Redesigning a minibinder against a Planctomycetota carboxypeptidase regulatory-like domain-containing protein

Target sequence: MHKYCSLLLVAAMLLISGCGEAPNRKATFPVKGKITVDGQAPGSAIRIECVPVAGLDAKDPTVSGTECDPEGNFQISTYQQGDGVPPGDYVLTFTWQEFNLMSRQYTGKDKLNGRYADPQSPTAQKISVKAGEPTDLGVVALTTK

Starting binder, 63 residues: SLEAVIALFDRNFNPEHSEFMIKLIFKYINLYAKALSGEEKRKLKRHVEKHAPKSAQKYLKVQ

Structure prediction before any mutation:
């Protein structure tokens, strides 16, 4: 998407590239962690979504999430890879689908059996992102049982 | 509203995002597009077709 040239390079410095060519975007702050499943690295991507507790901000909507690496490390993205999450309260969901060799896509059943897929679960992982503060969740220990 | 769904696309869609993030953004676009009228869905579709590469357009699930 190029409105283009926001990237217009008229933004010769990254600091000025936020002039009128960039969409209105919230500031984001880093959120990272490391997933284990039954005490072990997952070995494949687990998908993470941040679900805002207050619901979608209709005036300035954002979508935040990521996939972990095989060691379970993740950095949440909103507008670009790894840029973090806008301030607010969120519930994290986790989904771990099998890779289907025939379709070459992550499809099929969630290997976590839906245990972490419901943002309304009373035990769902909650985070609070504060302006100016990175969030390190440490080890996020998931279980298949 | 149509304006909110277009803002969701405009502010969050990035062709350099991972495939997962692109799918996630469209998941929410599709969810909120359910409340749009047929005409609004067509306007959304035209907007996405104009501004997203073909590889991403397949994730839009409106009429």
């Amino acid at each position: 998407m190029h409105k283009y040239c926001s990237l217009l390079l008229v933004a010769a410095m990254l600091l000025i590239s936020g002039c009128g060519e960039a969409p209105n975007r919230k500031a984001t702050f880093p959120v990272k962690g490391k997933i284990t499943v039954d005490g072990q690295a997952p070995g494949s991507a687990i998908r993470i979504e941040c679900v805002p507790v207050a619901g979608l901000d209709a005036k300035d909507p954002t979508v935040s999430g990521t996939e972990c690496d095989p060691e379970g490390n993740f950095q949440i993205s909103t507008y670009q890879q790894g840029d973090g999450v806008p301030p607010g309260d969120y519930v994290l969901t986790f989904t771990w689908q099998e890779f289907n060799l025939m379709s070459r896509q992550y499809t099929g059943k969630d290997k976590l059996n839906g245990r972490y897929a419901d943002p309304q679960s009373p035990t769902a992982q909650k985070i609070s992102v504060k302006a100016g503060e990175p969030t390190d969740l440490g080890v996020v220990a998931l279980t298949t049982k | 509203s149509l304006e909110a769904v277009i803002a969701l696309f405009d502010r969050n869609f990035n062709p350099e995002h991972s495939e997962f993030m692109i799918k996630l953004i469209f998941k929410y676009i599709n969810l909120y597009a359910k409340a749009l009228s047929g005409e609004e869905k067509r306007k959304l579709k035209r907007h996405v077709e104009k501004h997203a590469p073909k590889s991403a357009q397949k994730y839009l699930k409106v009429q």

The site combines target strand residues, including R47, E49 and G65 to E67, with loops spanning L56 to S64 and S77 to Q81. The binder meets it with two helices and their connecting loop. Every structure and outcome here reflects how a predictive model sees the interface, with nothing measured in a laboratory. Each candidate is compared with the reference, the best design up to that point.

1. What does L24Q do in the binder's second helix, where leucine rests on target E49 and V63? Predicted affinity falls. Glutamine hydrogen-bonds to E49 but leaves V63, so the polar contact probably fails to make up for the lost hydrophobic packing.

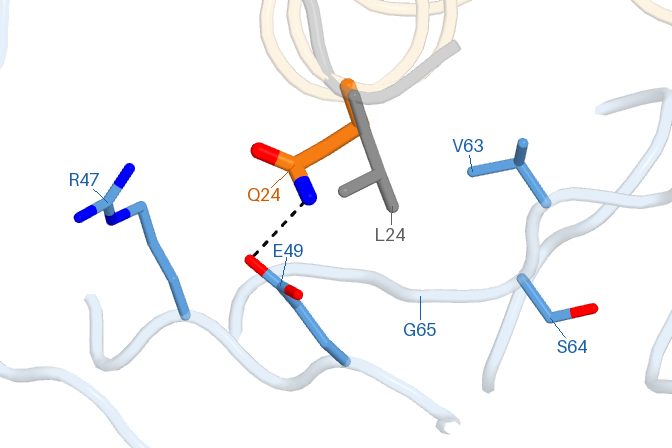
L24Q beside target E49 and V63, with the old side chain gray, the new one orange and target residues blue. These views use one predicted model apiece and draw its polar contacts as dashes; the text goes by what most predictions agree on, which may be fewer bonds.

2. How does A7R fare in the first helix, where alanine touches target P61? The candidate is expected to be a stronger binder and becomes the reference. Arginine keeps P61, packs against K59 and hydrogen-bonds to the A58 backbone. Its reach plausibly engages more of this loop, although binder R11 gives up some contacts.

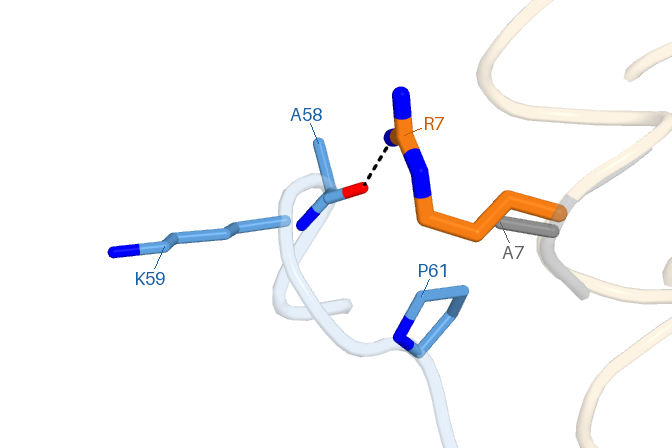
A7R with target A58, K59 and P61.

3. What happens when R7Y replaces that arginine, with its hold on target A58, K59 and P61? The replacement is predicted to be harmful. Tyrosine lies against D60 and P61 but loses the other two, suggesting that a rigid ring follows this loop less well.

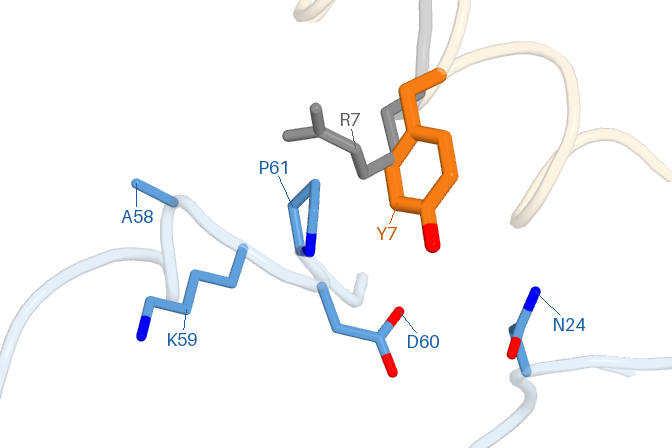
R7Y near target A58 through P61.

4. What comes of I25L, at a second-helix isoleucine that sits on target V63? Predicted affinity rises, and the replacement is carried forward. Leucine only grazes V63, and binder N12 loses its hydrogen bond to the V63 backbone, so contacts do not explain the gain. Leucine's greater preference for helices may contribute.

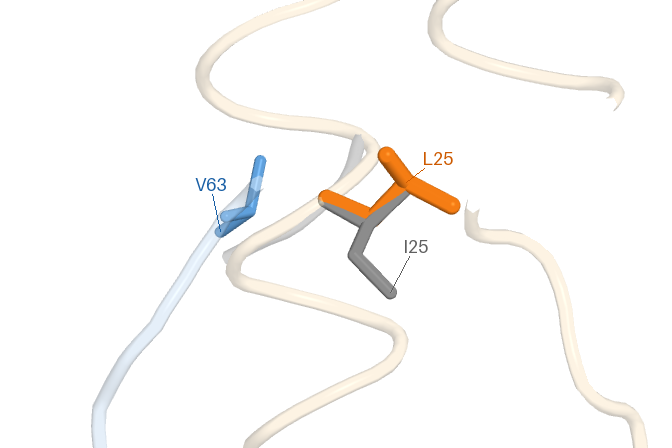
I25L next to target V63.

5. How does F20K affect the second helix, where phenylalanine covers target R47, T66 and E67? This candidate is a poorer predicted binder. Lysine forms a salt bridge with E67 but leaves R47 and T66, while binder K27 ends up near the like-charged R47. A positive side chain may be ill suited to a patch that includes arginine.

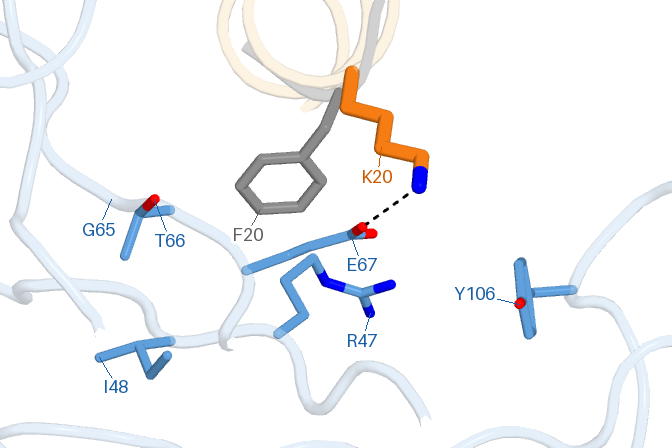
F20K among target R47, T66 and E67.

6. Does L8I matter, given that this first-helix leucine leans on target P61? It is predicted to be harmless, with no clear benefit, so leucine stays. Isoleucine holds P61 and adds L56, while binder M21 slips off S77. The two similar hydrophobic side chains seem interchangeable here.

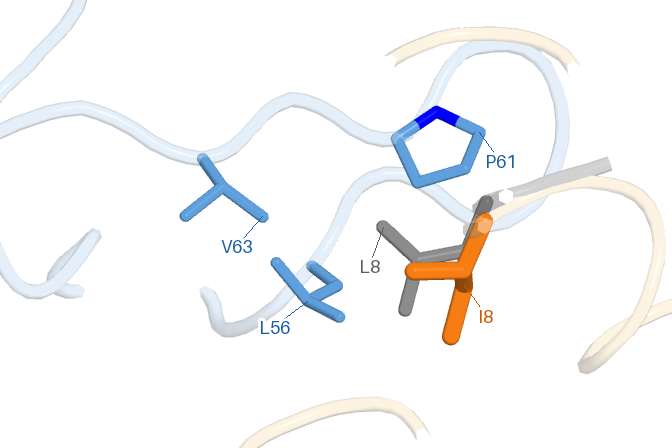
L8I with target L56 and P61.

7. What does R7Y do now that L25 is present, with arginine still meeting target A58, K59 and P61? The candidate is expected to be a weaker binder. Tyrosine retains only P61, and binder R11 trades its hydrogen bond to the K59 backbone for one to N24. The repeated result strengthens the inference that the ring fits poorly.

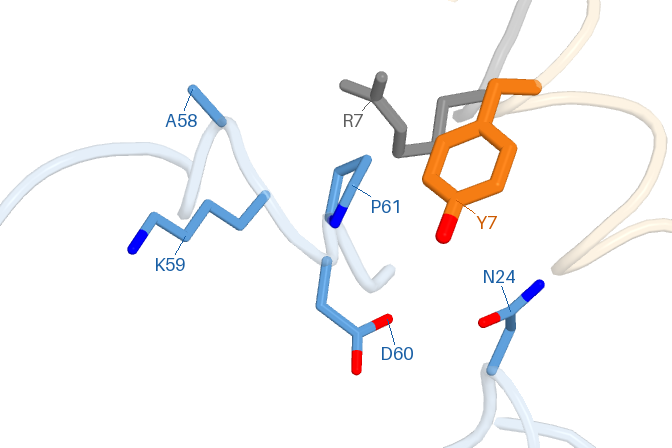
R7Y beside target K59, D60 and P61.

8. What follows from Y32G, which removes a second-helix tyrosine lying against target L56? Predicted affinity holds about level, and the reference stands. Glycine makes no lasting contact, but binder Y28 picks up L56 and E49, perhaps compensating.

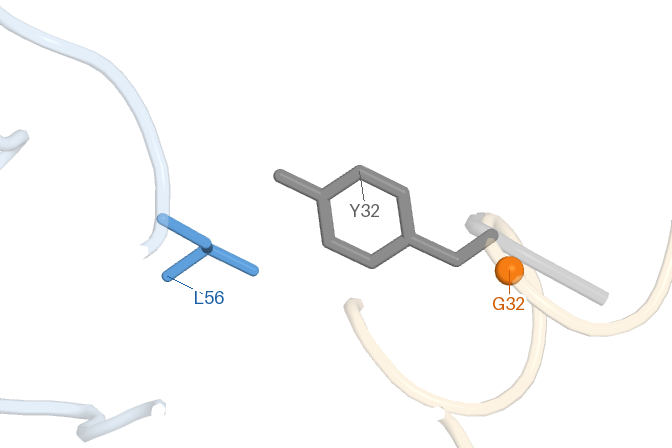
Y32G near target L56.

9. How do H17Y and L24P work together? In the binder's loop, H17 hydrogen-bonds to the target's T78 backbone and packs against Y79 and Q80, while L24 covers E49 and V63. The pair is predicted to be severely damaging. The model cannot place this binder reliably, so new contacts are unknown. Proline probably disrupts the second helix, but neither replacement is tested alone.

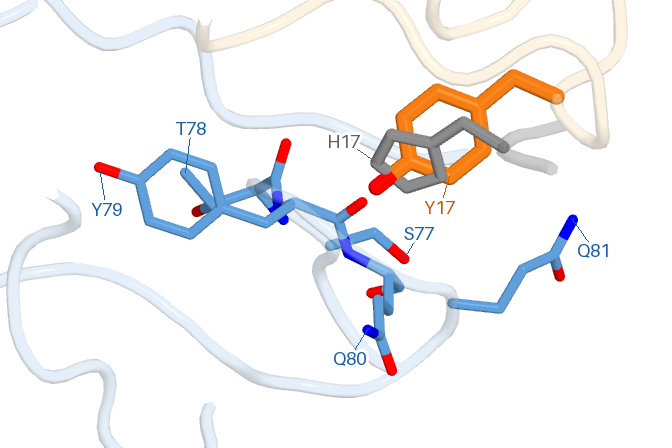
H17Y with target T78, Y79 and Q80.

10. What about R7I, exchanging the arginine at target A58, K59 and P61 for a branched hydrocarbon? It is predicted to be tolerated, without displacing the reference. Isoleucine touches only P61, so arginine's hydrogen bond appears dispensable. A nonaromatic side chain larger than alanine may be enough.

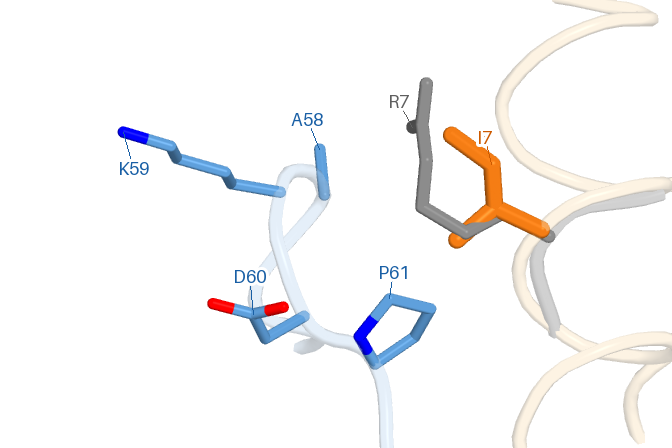
R7I beside target A58, K59 and P61.

11. Where does R7W lead, starting from the same arginine contacts with target A58, K59 and P61? Predicted affinity drops. Tryptophan packs on P61 and hydrogen-bonds to the K59 backbone, while binder R11 loses its own bond there. As with tyrosine, a bulky ring seems awkward at this position.

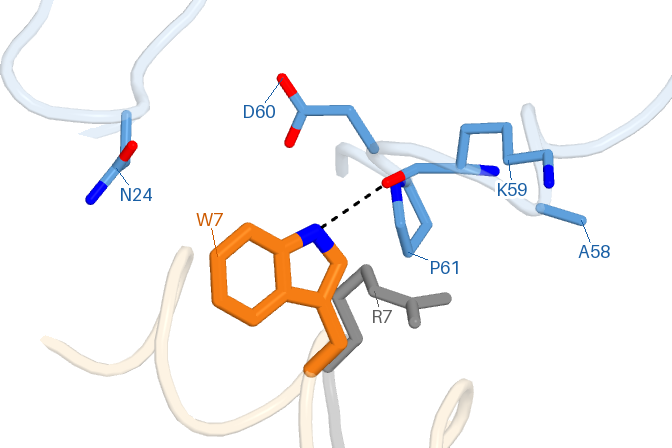
R7W with target K59, D60 and P61.

12. What is the effect of F20V with Y32A, shrinking the side chains on target R47, T66 and E67 and on L56, respectively? The candidate is expected to bind about as well as the reference, which is retained. Valine keeps R47 and E67, while alanine has no stable contact. This again suggests that Y32 is dispensable, though valine's separate effect is unknown.

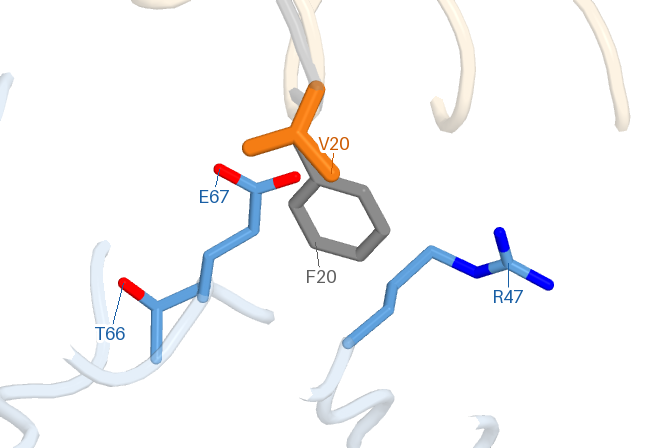
F20V near target R47, T66 and E67, with the old binder overlaid on the new pose.

13. How does the binder respond to N12D with L24W? N12, in the first helix, hydrogen-bonds to the target's P61 backbone and touches T62, while L24 lies on E49 and V63. The result is a far poorer predicted binder. Aspartate instead meets the V63 backbone and Y79, tryptophan keeps leucine's partners, and binder R7 loses its A58 bond and its packing. Either the new charge or the added bulk could be disturbing the fit.

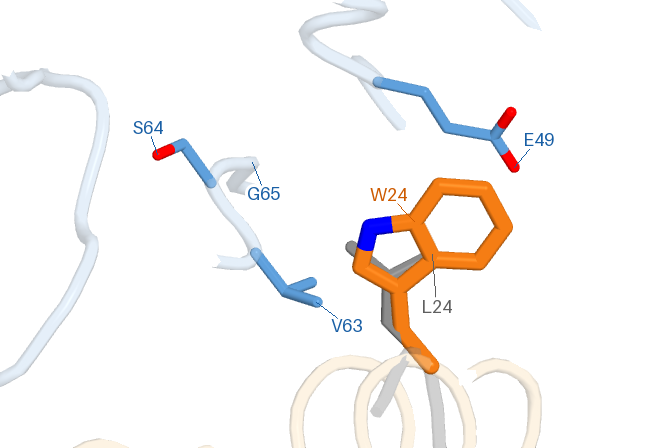
L24W against target E49 and V63.

14. What do A4F and R11Q bring to the first helix? A4 touches target A58, while R11 packs on N24, hydrogen-bonds to the K59 backbone and forms a salt bridge with D60. Together they are predicted to be advantageous, and both enter the reference. Phenylalanine spans L56, A58 and P61, glutamine hydrogen-bonds to D60, and binder L8 and Y28 also reach L56. A fuller hydrophobic cluster could explain the gain, but neither replacement can be credited individually.

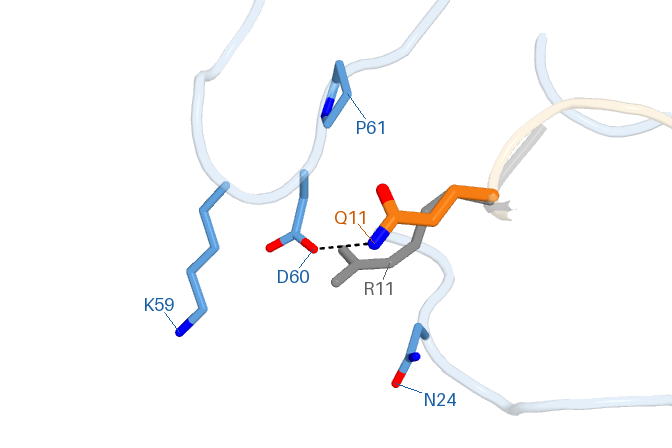
R11Q near target N24, K59 and D60.

15. What happens with F20L, where the ring now spans target R47, G65, T66 and E67? The candidate is expected to be a weaker binder. Leucine keeps R47 and E67 and adds Y106, but leaves G65 and T66. The flat ring may fit the strands better, yet the smaller valine is tolerated alongside Y32A, so lost coverage is an incomplete explanation.

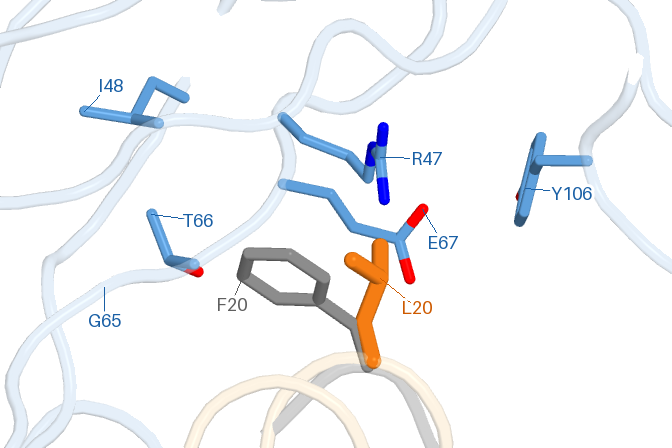
F20L among target R47, G65, T66, E67 and Y106.

16. How does M21F turn out, at a second-helix methionine nestled against target S64 and G65? Predicted affinity falls sharply. Phenylalanine contacts V63, S64 and T78 but loses G65. Flexible methionine probably fits close to the target's backbone in a way that a rigid ring cannot.

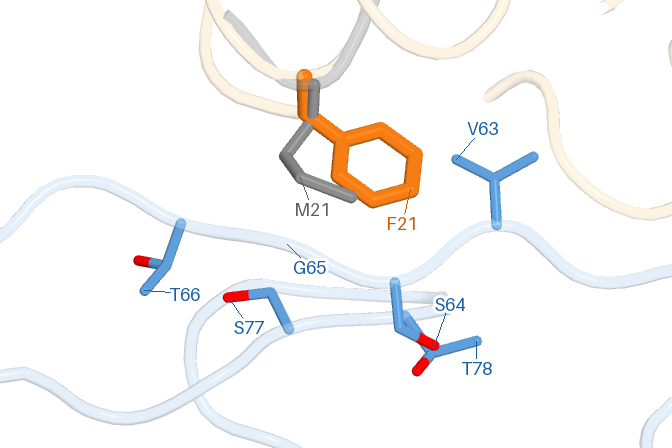
M21F with target V63, S64, G65 and T78.

17. What results from L8F with Q11K, where leucine packs on target L56 and P61 and glutamine hydrogen-bonds to D60? The combination is predicted to be harmful. Phenylalanine adds T62 and V63, and lysine engages N24 and forms a salt bridge with D60, but binder F4 and Y28 both lose L56. The larger ring may crowd that cluster, although the two effects cannot be separated.

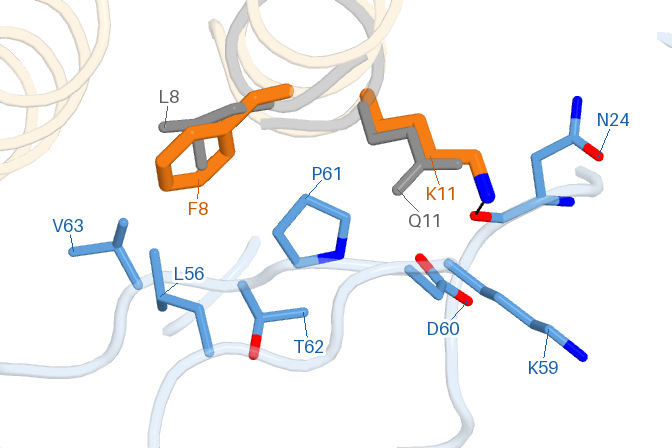
Q11K and L8F with target N24, L56, D60 and P61.

The best design overall is candidate 14, which carries A4F, A7R, R11Q and I25L. It is expected to be a much stronger binder than the starting design, and its interface is modelled with confidence.

Final sequence: SLEFVIRLFDQNFNPEHSEFMIKLLFKYINLYAKALSGEEKRKLKRHVEKHAPKSAQKYLKVQ

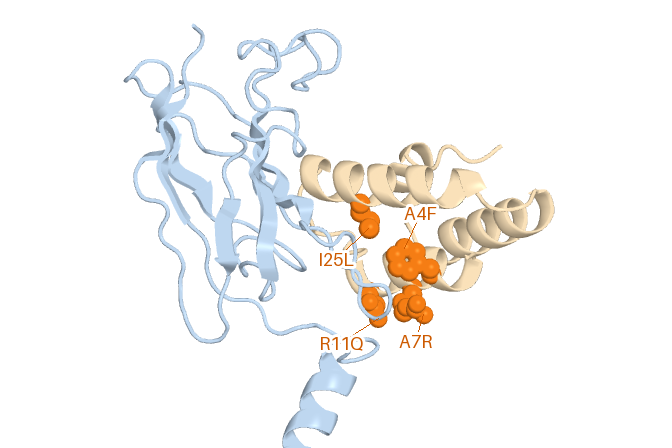
The final complex, with the target pale blue, the binder pale orange and side chains that differ from the start as orange spheres.

For this target, the predictions favor hydrophobic cover of L56, A58 and P61, supplied by binder F4 and by leucine or isoleucine at position 8. Position 7 suits arginine or isoleucine, and Q11, introduced together with F4, offers a neutral partner for target D60. Binder N12, N14 and H17 hydrogen-bond to the target backbone at P61, Y79 and T78, respectively, though their individual importance is untested.

Along the second helix, the predictions favor phenylalanine at 20 over the target's strands, flexible methionine at 21 against S64 and G65, and leucine at 24 and 25. Binder K27 and Y28 provide polar partners for target E49, while position 32 can be small.

They argue against tyrosine or tryptophan at 7, lysine or leucine at 20, phenylalanine at 21 and glutamine at 24, and against the pairs H17Y with L24P, N12D with L24W, and L8F with Q11K. In these models, a new salt bridge or hydrogen bond does not reliably make up for disturbed packing.